# Side-chain substitutions in a minibinder for cyclic di-AMP receptor A

The target is cyclic di-AMP receptor A.

Target sequence: MKLIVAVVQDQDSNRLLKTLTDHNFRVTKLATTGGFLKSGNTTFMIGVEDIRVNKALSLIKENGQKRDQMIAPVSPMGGNADSYVPYPVEVEVGGATVFVLPVDEFHQF

Starting binder sequence: HRNYTEKEAKELALAAFAKHGSAIHNGEFSDRAVRELSADLAFIERVAKEGGYTSPEMKALIKVLRTFLKHMKKKNAELQ

Computed backbone of the complex, before any changes:
């Protein structure tokens, strides 16, 4: 049995949740209690049997795809080698951060 | 000074999970981000130890937070 942890942008979260639920995956959507995390991201936990892991990963990839979007110049999040850019640019949005962890049992959170 | 129930310990772990999962997704790998996750994890581990909480769910939550910390530390080292 595996635990899949997927973090996606909020704009992708409803589509991903519906797709996973429609395919009978056990999905827990995590919300911040207290309302101070205005991150724009949603975290899912998916308890899955080993044989179904690749299907779940496929659905996450399809529904959390990175894609290009034109945005106004704002401070970029995170610190890669790329420098701050002062002019409107096409940037990559979406994407999913995914961890797959082996677990003995995982029923619910 | 209070005792946490296992339900409360699980809720603390889930809150930390959401917070730090989002931080990782946003590429937040600063020294401050590492310290905050480390402190949250240490607190949750202490609560679980003091309560004797060994359920599969609690173990899985702690394992996720440890995985986040390992990943964040690796990314932090790459920024240095």
């Amino acid at each position: 049995m595996k635990l899949i942890v997927a973090v996606v942008q909020d704009q992708d979260s409803n589509r991903l949740l519906k797709t996973l639920t429609d395919h009978n995956f056990r999905v827990t959507k995590l919300a911040t209690t207290g309302g101070f995390l205005k991150s724009g991201n949603t975290t899912f936990m998916i308890g899955v049997e080993d044989i179904r892991v690749n299907k779940a990963l496929s659905l996450i990839k399809e529904n959390g795809q990175k894609r290009d979007q034109m945005i106004a110049p704002v401070s970029p999040m995170g610190g890669n080698a790329d420098s701050y850019v002062p002019y409107p640019v096409e940037v990559e949005v979406g994407g999913a951060t995914v961890f797959v962890l082996p677990v003995d049992e995982f029923h619910q959170f | 000074h209070r005792n946490y129930t296992e339900k409360e310990a699980k809720e603390l772990a889930l809150a930390a999970f959401a917070k730090h999962g989002s931080a990782i997704h946003n590429g937040e790998f600063s020294d401050r981000a590492v310290r905050e996750l480390s402190a949250d994890l240490a607190f949750i581990e202490r609560v679980a130890k003091e309560g004797g909480y060994t359920s599969p769910e609690m173990k899985a939550l702690i394992k996720v937070l440890r995985t986040f910390l390992k990943h964040m530390k690796k990314k932090n080292a790459e920024l240095q």

All structures and outcomes described here are computed predictions, not experimental measurements.

## Helix 1 and the near end of helix 3

Step 1. Assuming the binder acquires G21->I in helix 1, the complex is predicted to be less stable. G21 only grazes target V7, and the isoleucine variant cannot be placed reliably. The helix may lie too close to the target's strands to admit a branched side chain. The starting design remains the template, the best design so far, on which each step builds.

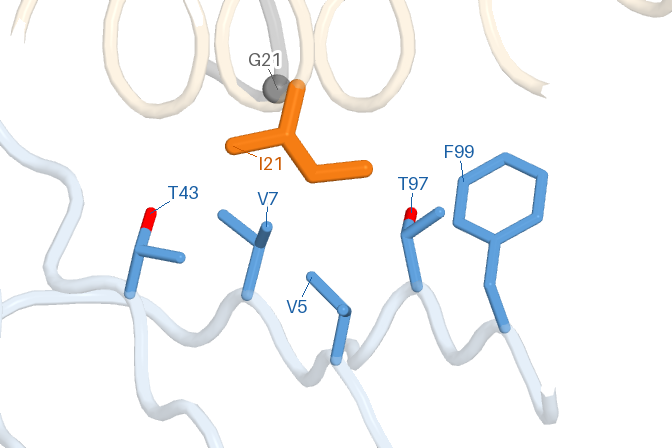
G21->I near target V5, V7, T43 and F99, with the old side chain in gray, the new one in orange and target residues in blue. These views use one predicted model apiece and draw its polar contacts as dashes; the text goes by what most predictions agree on, which may be fewer bonds.

Step 2. Versus the template, the variant with L14->V and F17->Y is predicted to be the weaker binder. Both original helix 1 residues rest on target L30, and F17 also meets V5, T43 and M45. The variant's position is uncertain. Burying a hydroxyl in this largely nonpolar patch could be costly, as could shortening the leucine.

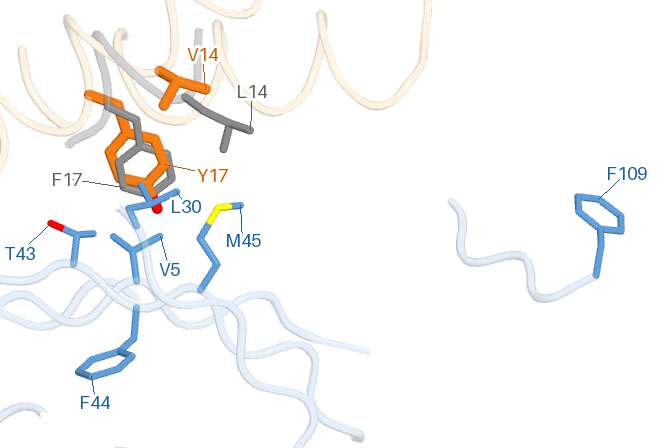
L14->V and F17->Y near target V5, L30, T43 and M45.

Step 3. The predicted effect of E57->H on binding is neutral, so the template stays. E57, in helix 3, lies against target F109, whereas histidine makes no lasting contact. That interaction appears to contribute little.

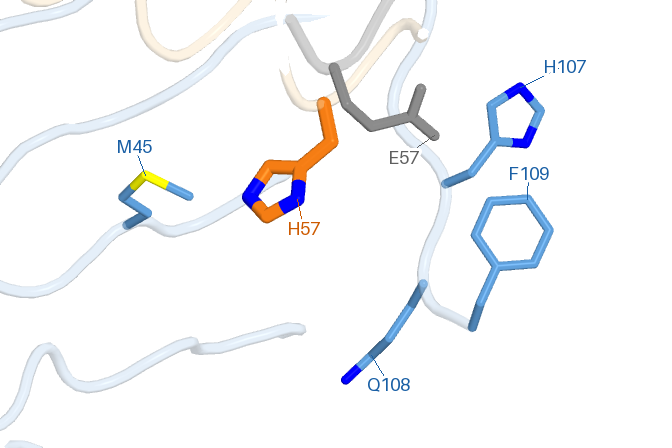
E57->H near target H107, Q108 and F109.

Step 4. With G21->W and S22->L, the complex is expected to be less stable. Binder S22 hydrogen-bonds to target S39 and N41, which a leucine side chain cannot do, and tryptophan may crowd target V7. No dependable structure emerges to distinguish these explanations.

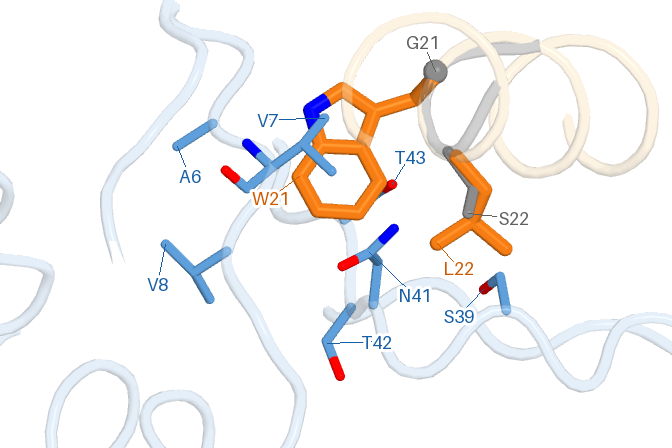
G21->W and S22->L, overlaid on the template's pose, near target V7, S39, N41 and T43.

Step 5. Compared with the template, the variant with K19->W and E57->V is predicted to bind more weakly. K19 in helix 1 leans on target loop residue L37, and E57 on target F109, but their replacements' contacts are unresolved. Position 57 tolerates histidine, which casts suspicion on the bulky tryptophan without clearing the valine.

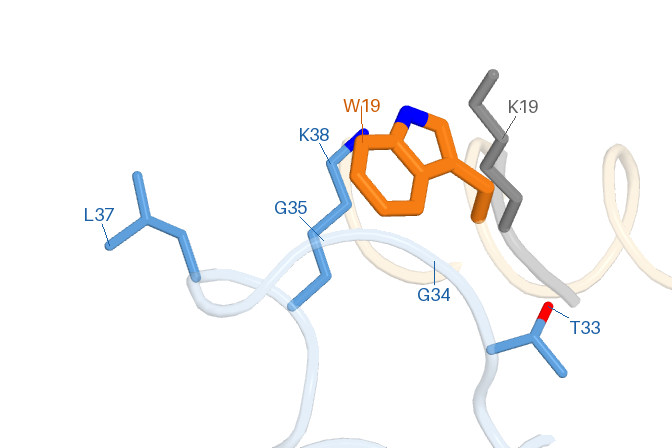
K19->W near target T33, L37 and K38.

## Positions facing target L30, L3 and V7

Step 6. The computed effect of A18->V and A60->L on binding is strongly positive, and this variant becomes the template. Both alanines only skim the target. V18 in helix 1 now sits against target L30, while L60 in helix 3 reaches target L3 and F109. The larger nonpolar side chains plausibly fill vacant space, although this step does not separate their contributions.

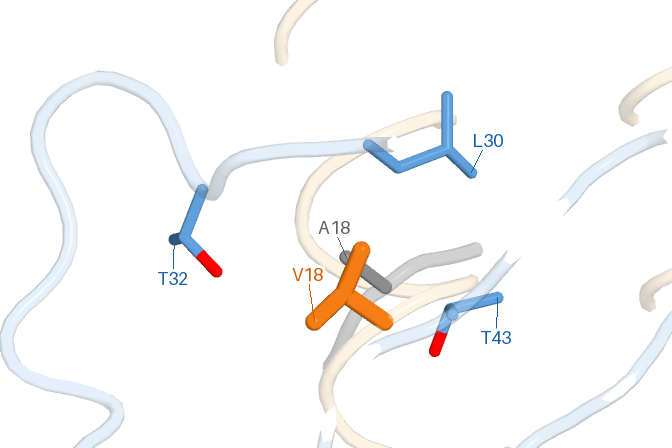
A18->V near target L30, T32 and T43.

Step 7. If the binder takes on A15->L and H25->I in helix 1, the modelled complex is much less stable. A15 has no persistent contact, whereas H25 nestles against target V7, G95, A96 and T97 and hydrogen-bonds to T97 and the V7 backbone. The variant has no reliable placement. Isoleucine cannot supply those bonds, a likely cause, though L15 may also interfere.

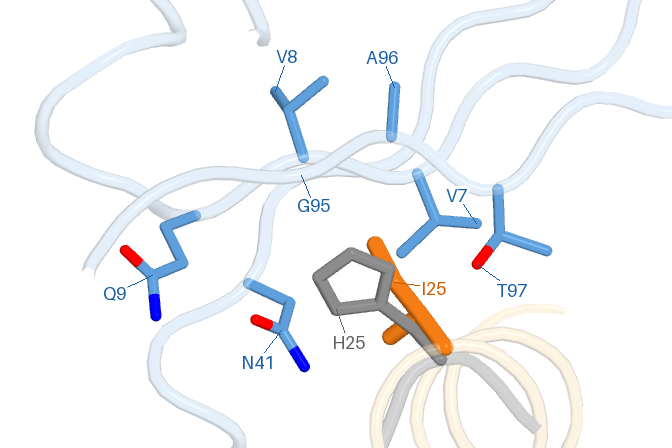
H25->I, overlaid on the template's pose, near target V7, G95, A96 and T97.

Step 8. Versus the template, the L60->Y variant is predicted to be a far weaker binder. Leucine fits against target L3 and F109, but tyrosine leaves the binding arrangement uncertain. Its longer, rigid ring and polar tip probably suit this site poorly.

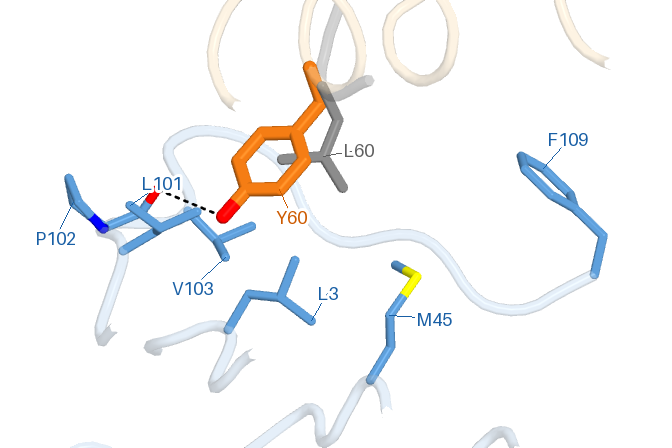
L60->Y near target L3, M45, V103 and F109.

Step 9. The expected effect of V18->A and L61->H on binding is neutral, and neither is kept. Position 18 loses its packing against target L30 and merely brushes A31, T33 and T43. Position 61, in helix 3, trades target F109 for a faint contact with M45, and binder F17 withdraws from target V5 and T43. Tolerance of these losses suggests that L60 supplies much of the gain in step 6, although H61 confounds the comparison.

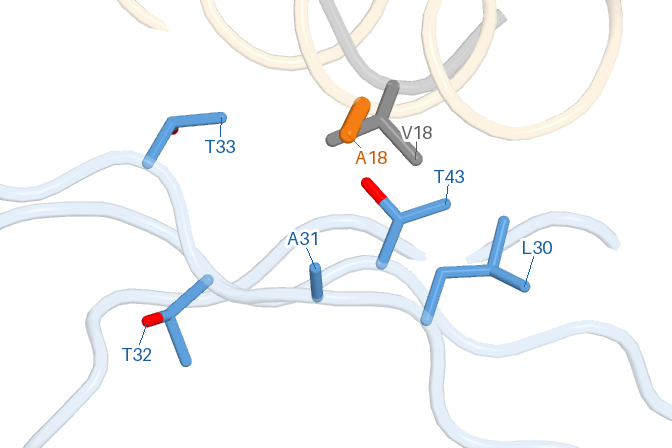
V18->A near target L30, A31, T33 and T43.

## The target's strands and adjoining loops

Step 10. Once the binder carries L14->W, the complex is predicted to lose stability. L14 touches target L30 and F109, whereas tryptophan touches L30 and M45, and binder L61 also parts from F109. The large ring may disturb the fit of neighbouring side chains.

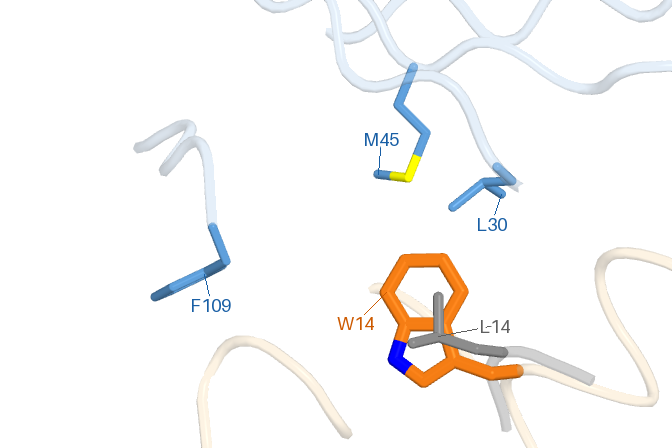
L14->W near target L30, M45 and F109.

Step 11. Relative to the template, the G21->V variant is expected to be the weaker binder. Valine presses against target V7, T43 and F99, where glycine hardly reaches V7. However, binder H25 loses its hydrogen bond to the V7 backbone, and binder F68 loses contact with target V5. Added bulk seems to prop the surfaces apart, consistent with the isoleucine and tryptophan variants.

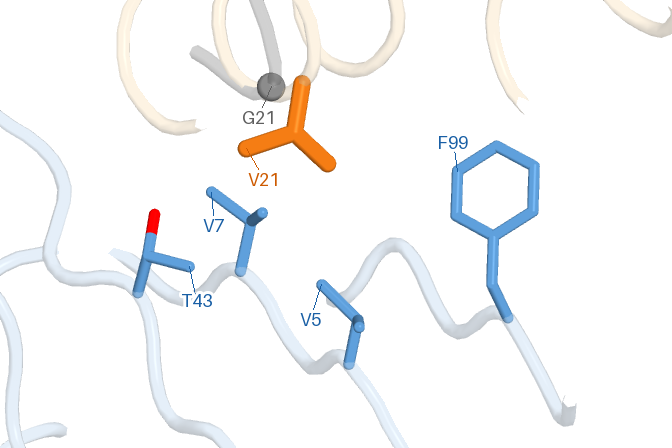
G21->V near target V5, V7, T43 and F99.

Step 12. The predicted effect of A15->L and F68->R on binding is strongly negative. F68 in helix 3 covers target V5 and F99, so arginine would bring a charge onto a hydrophobic surface. The variant yields no trustworthy structure, however, and A15->L, shared with step 7, could contribute to both losses.

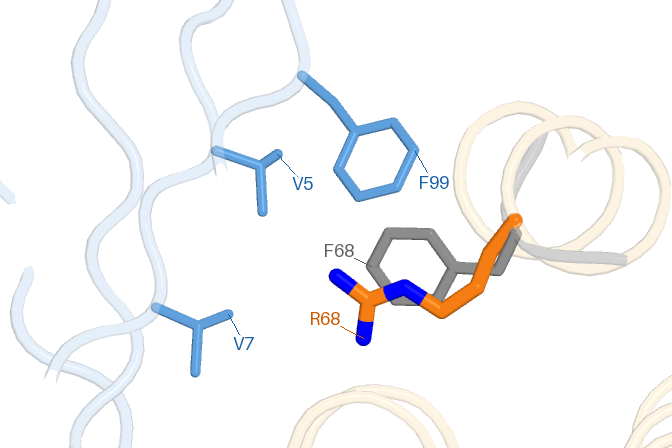
F68->R, overlaid on the template's pose, near target V5, V7 and F99.

Step 13. Assuming the binder acquires N26->Y in helix 1, the computed complex is far less stable. N26 hydrogen-bonds to target N41, whereas tyrosine only grazes G40 and N41. Binder H25 also loses its contact with target A96. A short amide apparently offers a bonding geometry that the long aromatic side chain cannot reproduce.

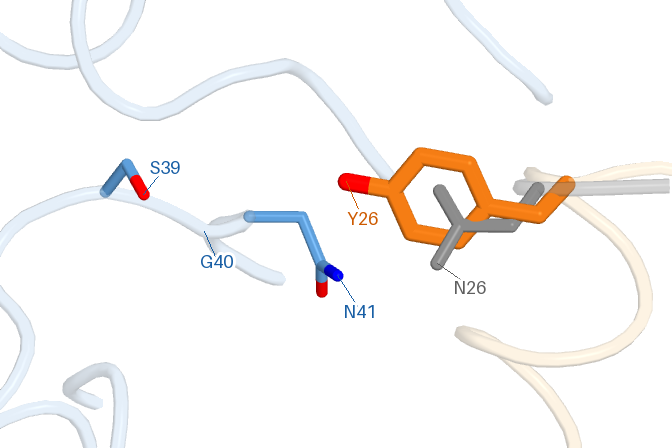
N26->Y near target S39, G40 and N41.

Step 14. Against the template, the variant with V18->Q and E57->S is predicted to bind more weakly. Glutamine leaves target L30, settles on T33 and hydrogen-bonds to T43 and the N41 backbone. Serine keeps the contact with target F109 but not that with H107. The new hydrogen bonds may fail to repay the cost of stripping water from glutamine, though neither substitution is tested alone.

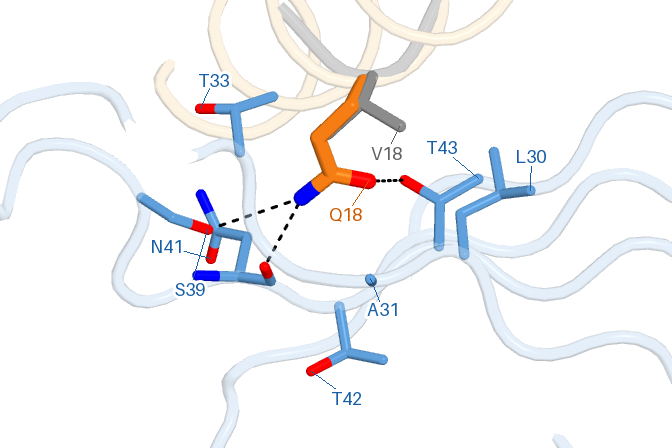
V18->Q near target L30, T33, N41 and T43.

## The patch around target L30, M45 and F109

Step 15. The modelled effect of L14->K and L61->N on binding is positive, and both enter the template. Both leucines contact target F109, and L14 also contacts L30. Afterwards, K14 scarcely reaches L30 and N61 has no consistent partner. Binder V18 gains target A31, while binder F17 loses target V5 and T43. These contacts do not explain the improvement, though polar side chains may suit positions at the edge of the interface.

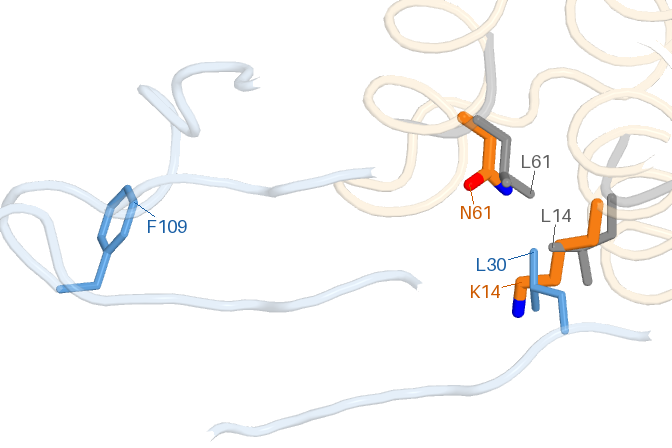
L14->K and L61->N near target L30 and F109.

Step 16. With F17->I, the complex is predicted to be more stable, and the substitution is carried forward. Isoleucine lies against target L30 and M45, as phenylalanine does in the template. Binder V18 loses target A31, and binder S22 loses its packing and hydrogen bond with target T33. A smaller nonpolar side chain may fit more easily, but the contacts offer no clear cause.

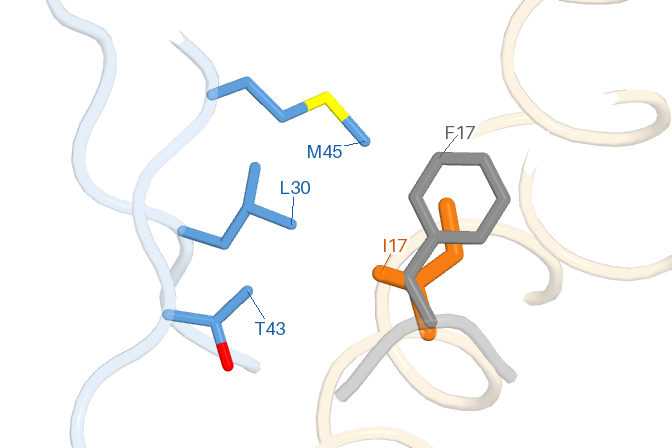
F17->I near target L30, T43 and M45.

## The whole interface

The best design overall carries L14->K, F17->I, A18->V, A60->L and L61->N, and is predicted to bind far better than the starting design, with a confidently modelled interface.

Final binder sequence: HRNYTEKEAKELAKAAIVKHGSAIHNGEFSDRAVRELSADLAFIERVAKEGGYTSPEMKLNIKVLRTFLKHMKKKNAELQ

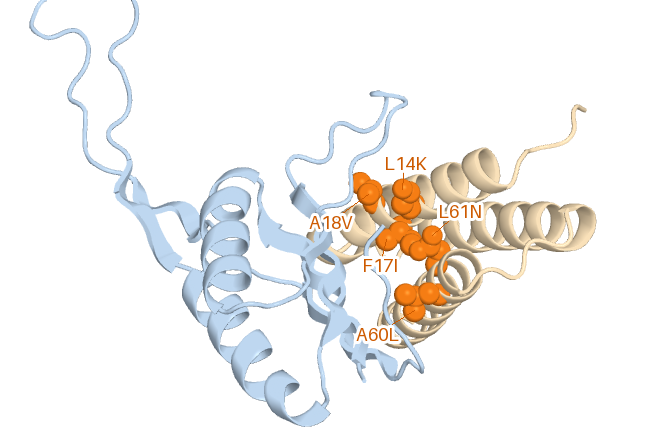
The final complex, with the target in pale blue, the binder in pale orange and side chains that differ from the start as orange spheres.

The predictions favor moderately sized aliphatic side chains at binder positions 17, 18 and 60. I17 meets target L30 and M45, V18 meets L30 and T32, and L60 meets L3 and V103. Binder V64 and F68 cover target V5, while binder I24, T67, F68 and H71 surround target F99, although of these only F68 is varied.

They also favor a specific polar set: binder H25 bonded to target T97, and binder S22 and N26 bonded to target N41. Binder K63, never substituted, adds a hydrogen bond to the backbone of target P102. Position 21 fares best as glycine, while positions 14 and 61 benefit from turning polar together.

The clearest things to avoid are added bulk at position 21, tryptophan at 14, and tyrosine at 26 or 60. Paired substitutions also argue, less firmly, against nonpolar replacements at 22 or 25, glutamine at 18 and arginine at 68.